# Minibinder mutations against the nucleotide-binding protein VSAL_I1728

The target is the nucleotide-binding protein VSAL_I1728 from Aliivibrio salmonicida.

Target sequence: MPAFDIVSEVDNVELKNAVDNATRELATRFDFRGVDASFELKGENIKIKAEDDFQLTQLVDILRGNLAKRGVDARSMDVKDAVHSGKNFYQDIDFKQGIDPLISKKLVKEIKASKVKVQAAIQGEQLRITGKNRDDLQAAMAIVREGDFGQPFQFTNFRD

Starting binder sequence: MSESILEQYRASRRFHIERFEKLRRLFLEDYMKYARLLRESSDGEDRREYIEMMERFTRQFREAVERAIEHFREKSRAIFAQ

All structures and binding effects here are computed predictions, not measurements.

1. Q60M and H71T change two residues on the starting binder's second helix: Gln60, which rests against target Phe30, and His71, which rests against target Phe54. The result is a poorer predicted binder than the start. It cannot be placed reliably on the target, so its contacts are unknown, and either mutation could be responsible.

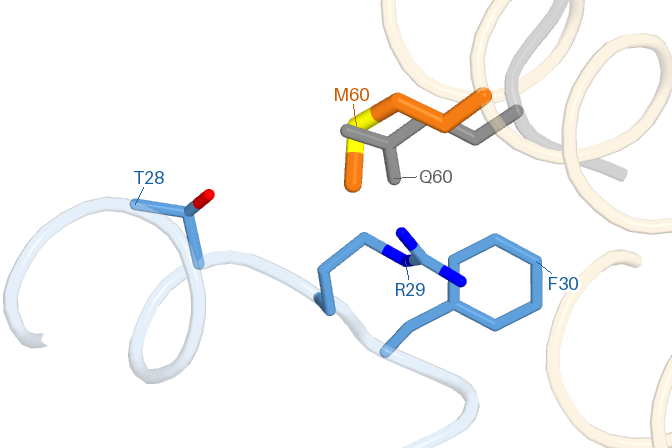
Q60M near target Thr28, Arg29 and Phe30, with the old side chain in gray, the new one in orange and target residues in blue. Dashes in these pictures mark polar contacts in a single prediction; a bond that most other predictions lack is treated as absent in the text.

2. L26S replaces a first-helix leucine that touches target Phe30 and Asp31, while Q60F replaces the glutamine beside that same Phe30. Together they are predicted to diminish binding relative to the start. The binding arrangement is uncertain, but a small polar serine plausibly covers an aromatic ring less well than leucine does.

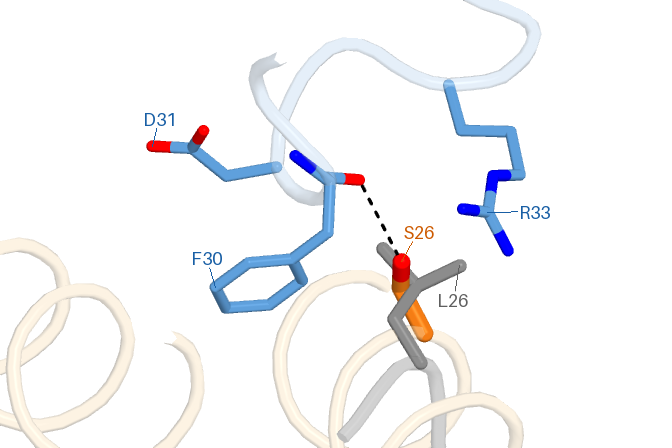
L26S with target Phe30, Asp31 and Arg33.

3. L26I reshapes the same leucine, and R67S removes a second-helix arginine that forms a salt bridge with target Asp31 and a hydrogen bond with target Gln58, close to the like charge of target Arg29. The pair is predicted to be damaging. No dependable structure shows why, though removing the possible repulsion is evidently not enough here.

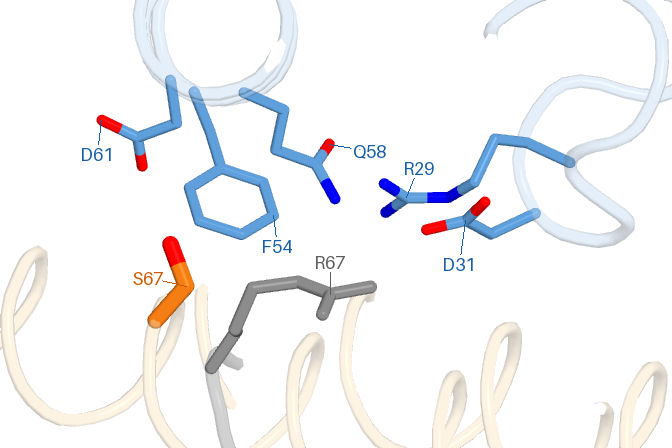
R67S with target Arg29, Asp31, Phe54, Gln58 and Asp61.

4. L23K puts a positive charge where a first-helix leucine touches target Asp31, and R67D reverses the charge of that aspartate's salt-bridge partner. Predicted binding falls below that of the start. The new contacts are unresolved, but the introduced aspartate may repel target Asp31.

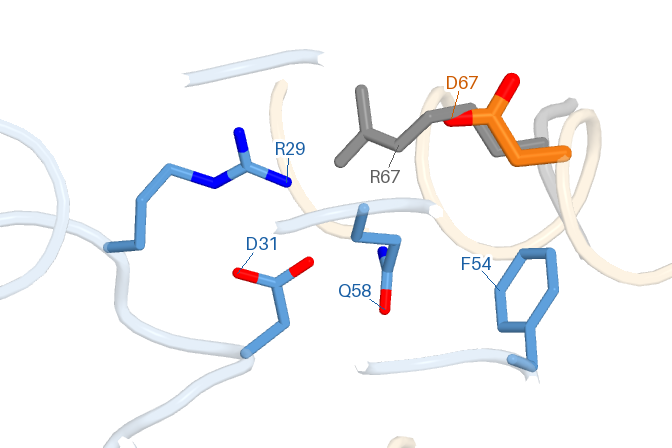
R67D with target Arg29, Asp31, Phe54 and Gln58.

5. L26G removes the side chain lying against target Phe30 and Asp31, and Q60E makes another neighbor of that ring acidic. This is a poorer predicted binder than the start, with no settled position on the target. Glycine offers little packing and tends to destabilize helices, which could contribute.

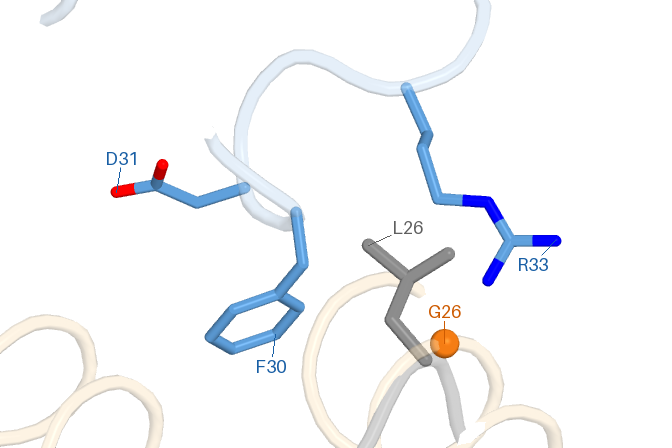
L26G with target Phe30, Asp31 and Arg33.

6. K22V, on the first helix, and A64N, on the second, replace residues that only graze target Val35 and Asp31, respectively. The mutations are predicted to diminish binding. The modelled placement is unreliable, and the faint original contacts do not explain the loss.

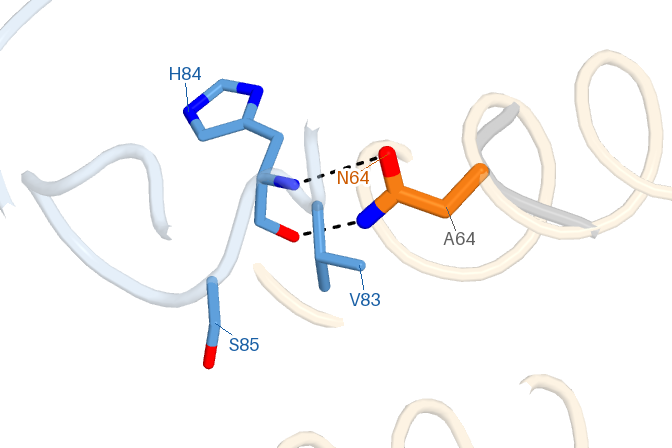
A64N with target Val83, His84 and Ser85, the old binder superimposed on the new pose.

7. F15Y adds a hydroxyl to a first-helix ring touching target Asp52 and Phe54, while K75R changes the second-helix lysine paired with target Asp53. The combination is predicted to be tolerated, and the start remains the best design so far. The new contacts are uncertain, but keeping a ring and a positive charge may preserve both roles.

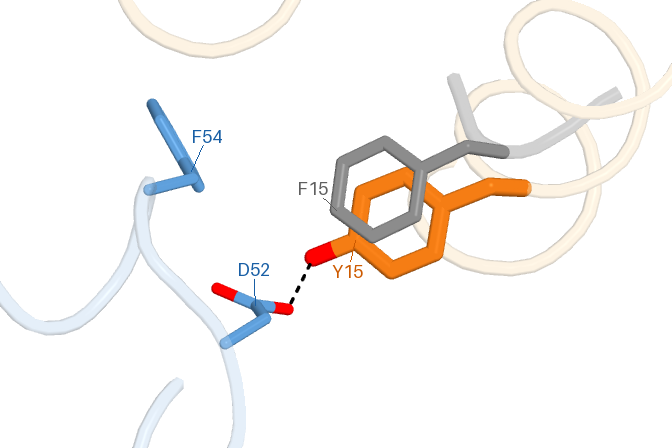
F15Y with target Asp52 and Phe54.

8. L26G again removes the leucine beside target Phe30 and Asp31, now with R48E at a second-helix site that has no consistent target contact. The pair is predicted to be damaging. No trustworthy complex emerges. The missing leucine is the likelier cause, although the charge reversal could act indirectly.

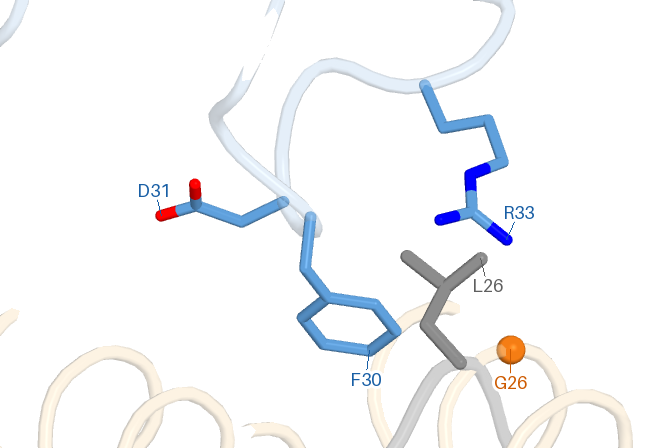
L26G beside target Phe30, Asp31 and Arg33.

9. F15Y, next to target Asp52 and Phe54, comes with L26T, next to target Phe30 and Asp31. This design is a slightly poorer predicted binder than the start, and its placement is uncertain. Since F15Y is tolerated in design 7, suspicion falls on the shorter, more polar threonine.

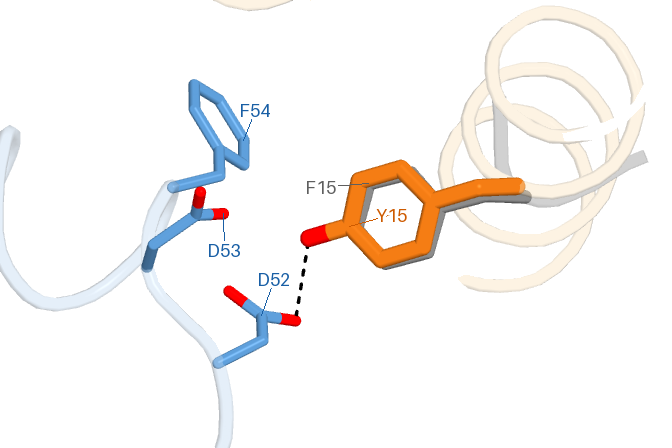
F15Y with target Asp52, Asp53 and Phe54.

10. L23I alters the leucine touching target Asp31, and R67L replaces the arginine that bonds to target Asp31 and Gln58 near Arg29. The pair is predicted to boost binding greatly, and this becomes the best design so far. Ile23 now meets target Phe30, and Leu67 lies against target Phe54, Gln58 and Asp61. Binder Phe57 also reaches target Phe30, while binder Gln60 touches target Arg29 and hydrogen-bonds to the backbone of target Thr28. Leu67 may relieve repulsion while supplying nonpolar packing that serine and aspartate cannot, but its effect cannot be separated from that of Ile23.

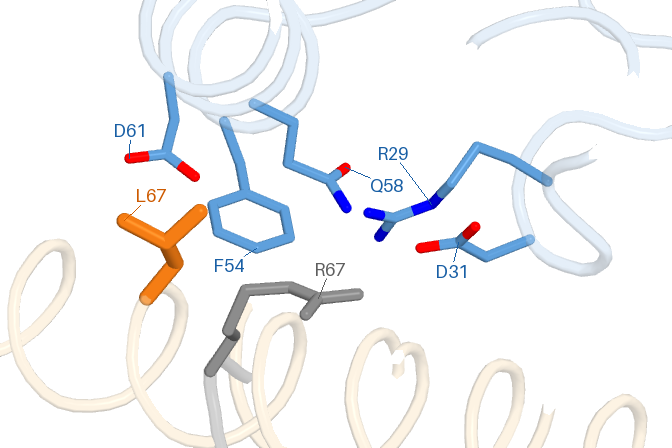
R67L with target Arg29, Asp31, Phe54, Gln58 and Asp61.

11. Building on design 10, R19M replaces a first-helix arginine that pairs with target Asp52 and leans on target Phe54. Q60E replaces a glutamine that hydrogen-bonds to target Thr28 and the Phe30 backbone, and touches target Arg29 and Phe30. The result is a poorer predicted binder. Met19 keeps the ring contact but not the salt bridge, and Glu60 trades its hydrogen bonds for a salt bridge to target Arg29. Binder Phe57 and His71 lose touch with target Phe30 and Thr57, respectively. Glutamate's lack of an amide hydrogen-bond donor may be part of the cost.

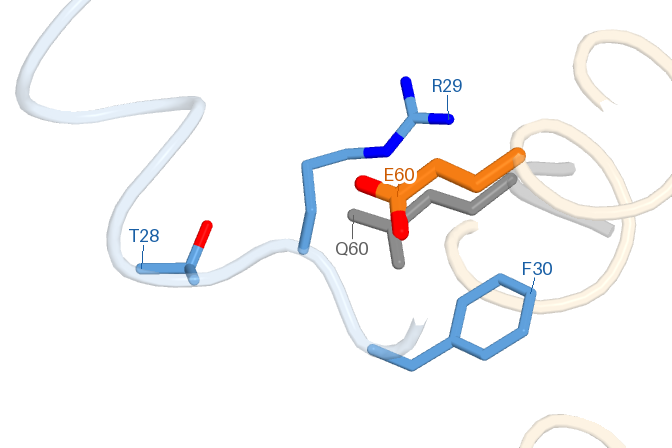
Q60E with target Thr28, Arg29 and Phe30.

12. A64I and A68L enlarge two second-helix alanines of design 10. Ala64 only brushes target Arg29, Asp31, Phe54 and Gln58, while Ala68 touches target Phe54. The mutations are predicted to be advantageous, and both are carried forward. Ile64 sits against target Arg29, Phe30, Asp31 and Phe54, and Leu68 stays on that last ring. Fuller packing probably outweighs the loss of binder Gln60's hydrogen bonds to the target backbone and of a salt bridge between binder Glu63 and target Arg29.

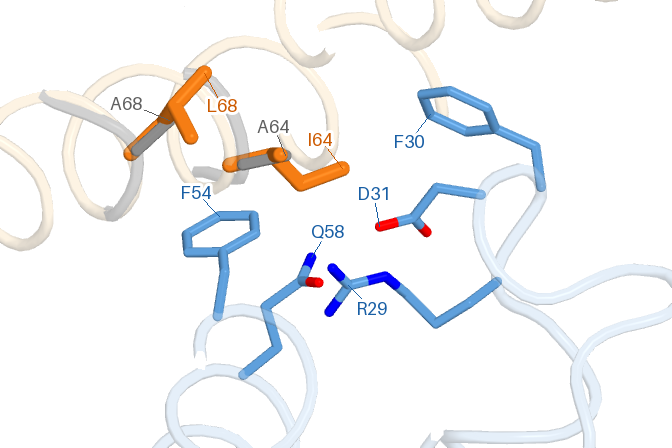
A64I and A68L with target Arg29, Phe30, Asp31, Phe54 and Gln58.

13. M1P, at the binder's amino terminus, and T58V, on its second helix, change residues with no lasting target contact. Predicted binding is essentially unchanged, so design 12 is kept. Neither new side chain engages the target, which likely explains the outcome despite small contact shifts elsewhere.

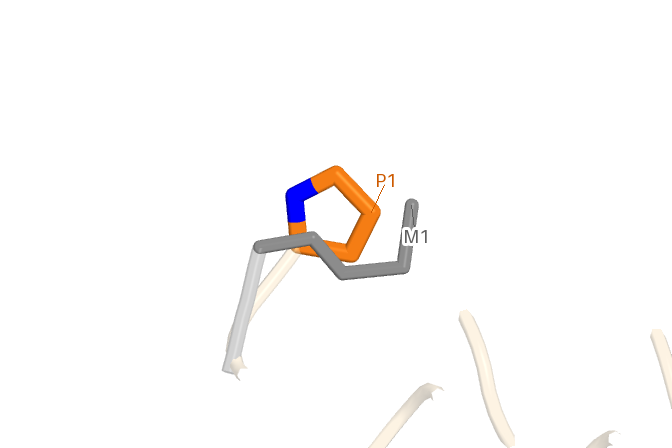
M1P, with no target residue near enough to draw.

14. R19K changes the arginine contacting target Asp52 and Phe54, and F57L replaces a second-helix ring that now only skims target Phe30. The pair is predicted to be tolerated, leaving design 12 the best design so far. Lys19 keeps both contacts and Leu57 settles against target Phe30, but binder Gln60 loses its packing with target Arg29 and Phe30. Such gains and losses may cancel.

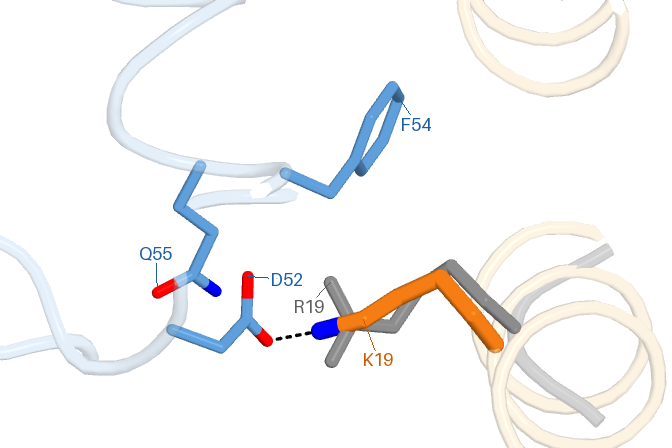
R19K with target Asp52, Phe54 and Gln55.

15. F57L, at the edge of target Phe30, is now combined with E63R, at a second-helix glutamate that has no regular partner in design 12. This is a better predicted binder and becomes the best design so far. Leu57 contacts target Phe30 as binder Gln60 leaves it, and Arg63 forms a salt bridge with target Asp61. That bridge is a plausible source of the gain, since F57L brings none alongside R19K, but E63R is never tested alone.

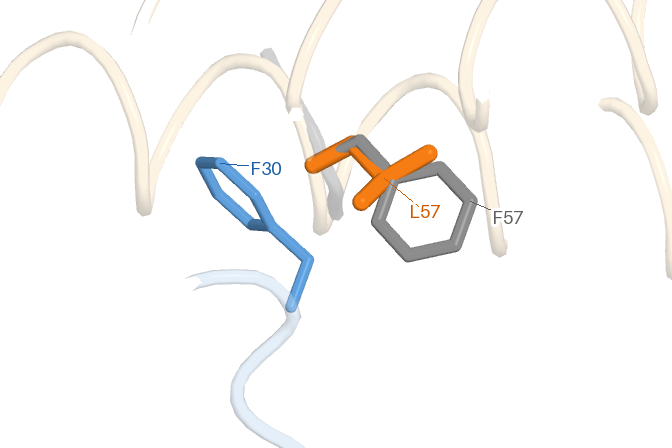
F57L with target Phe30.

16. Starting from design 15, R19H replaces the arginine on target Asp52 and Phe54, and D30W replaces the first-helix aspartate paired with target Arg33. The mutations are predicted to be severely damaging. The binder docks differently, with His19 against target Arg29 and Trp30 against target Thr57. Losing the salt bridges while adding a bulky ring may disfavor the original arrangement.

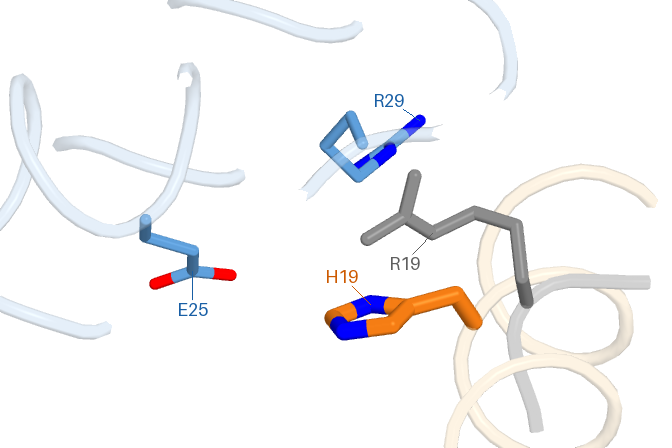
R19H with target Glu25 and Arg29, the old binder superimposed on the new pose.

17. R19T and L68V shorten two side chains of design 15 that touch target Phe54, the arginine also pairing with target Asp52. Predicted binding stays about level, and neither mutation is kept. Thr19 and Val68 both still reach the ring, and binder Gln60 gains a hydrogen bond to target Thr28. The salt bridge from position 19 therefore appears dispensable in this setting.

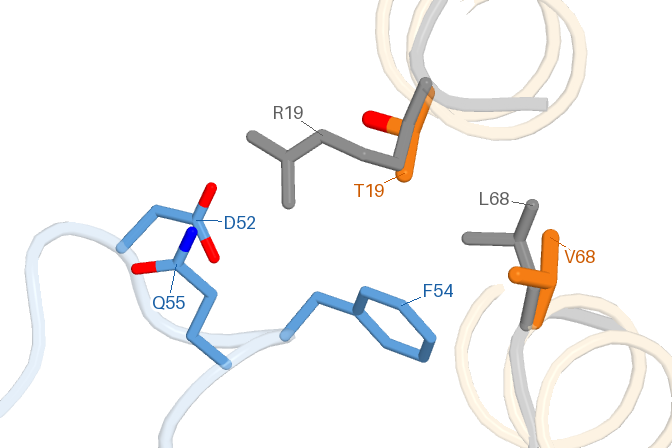
R19T and L68V with target Asp52, Phe54 and Gln55.

The best design overall is design 15, a far better predicted binder than the start. It carries L23I, F57L, E63R, A64I, R67L and A68L.

Final binder sequence: MSESILEQYRASRRFHIERFEKIRRLFLEDYMKYARLLRESSDGEDRREYIEMMERLTRQFRRIVELLIEHFREKSRAIFAQ

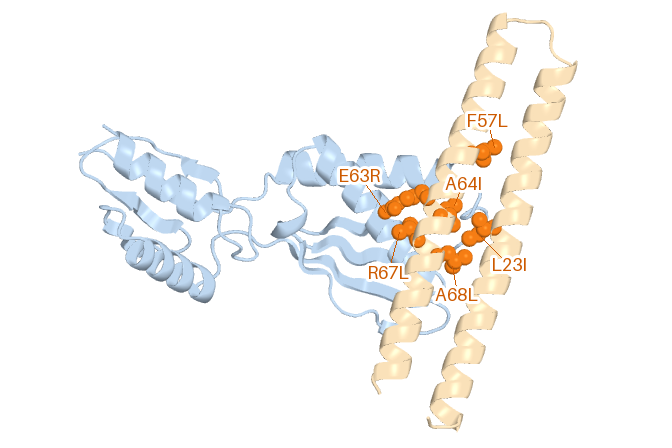
The final complex, with the target in pale blue, the binder in pale orange and side chains that differ from the start as orange spheres.

The predictions favor nonpolar cover for target Phe30 and Phe54. Binder Ile23, Leu26, Phe27, Leu57 and Phe61 surround the first ring, while binder Phe15, Leu67 and Leu68 meet the second, helped by Arg19 and His71. Binder Ile64 spans both. Aliphatic side chains suit positions 64 and 67, even at the cost of a salt bridge, and valine appears acceptable at 68.

Around this core, the predictions favor complementary charges: binder Arg63 facing target Asp61, binder Lys75 facing target Asp53, and binder Asp30 facing target Arg33. Binder position 19 seems to accept lysine or threonine too.

The predictions argue against replacing binder Leu26 or Gln60, putting serine or aspartate at 67, and combining His19 with Trp30. Because every design changes two residues, these preferences at single positions remain inferences.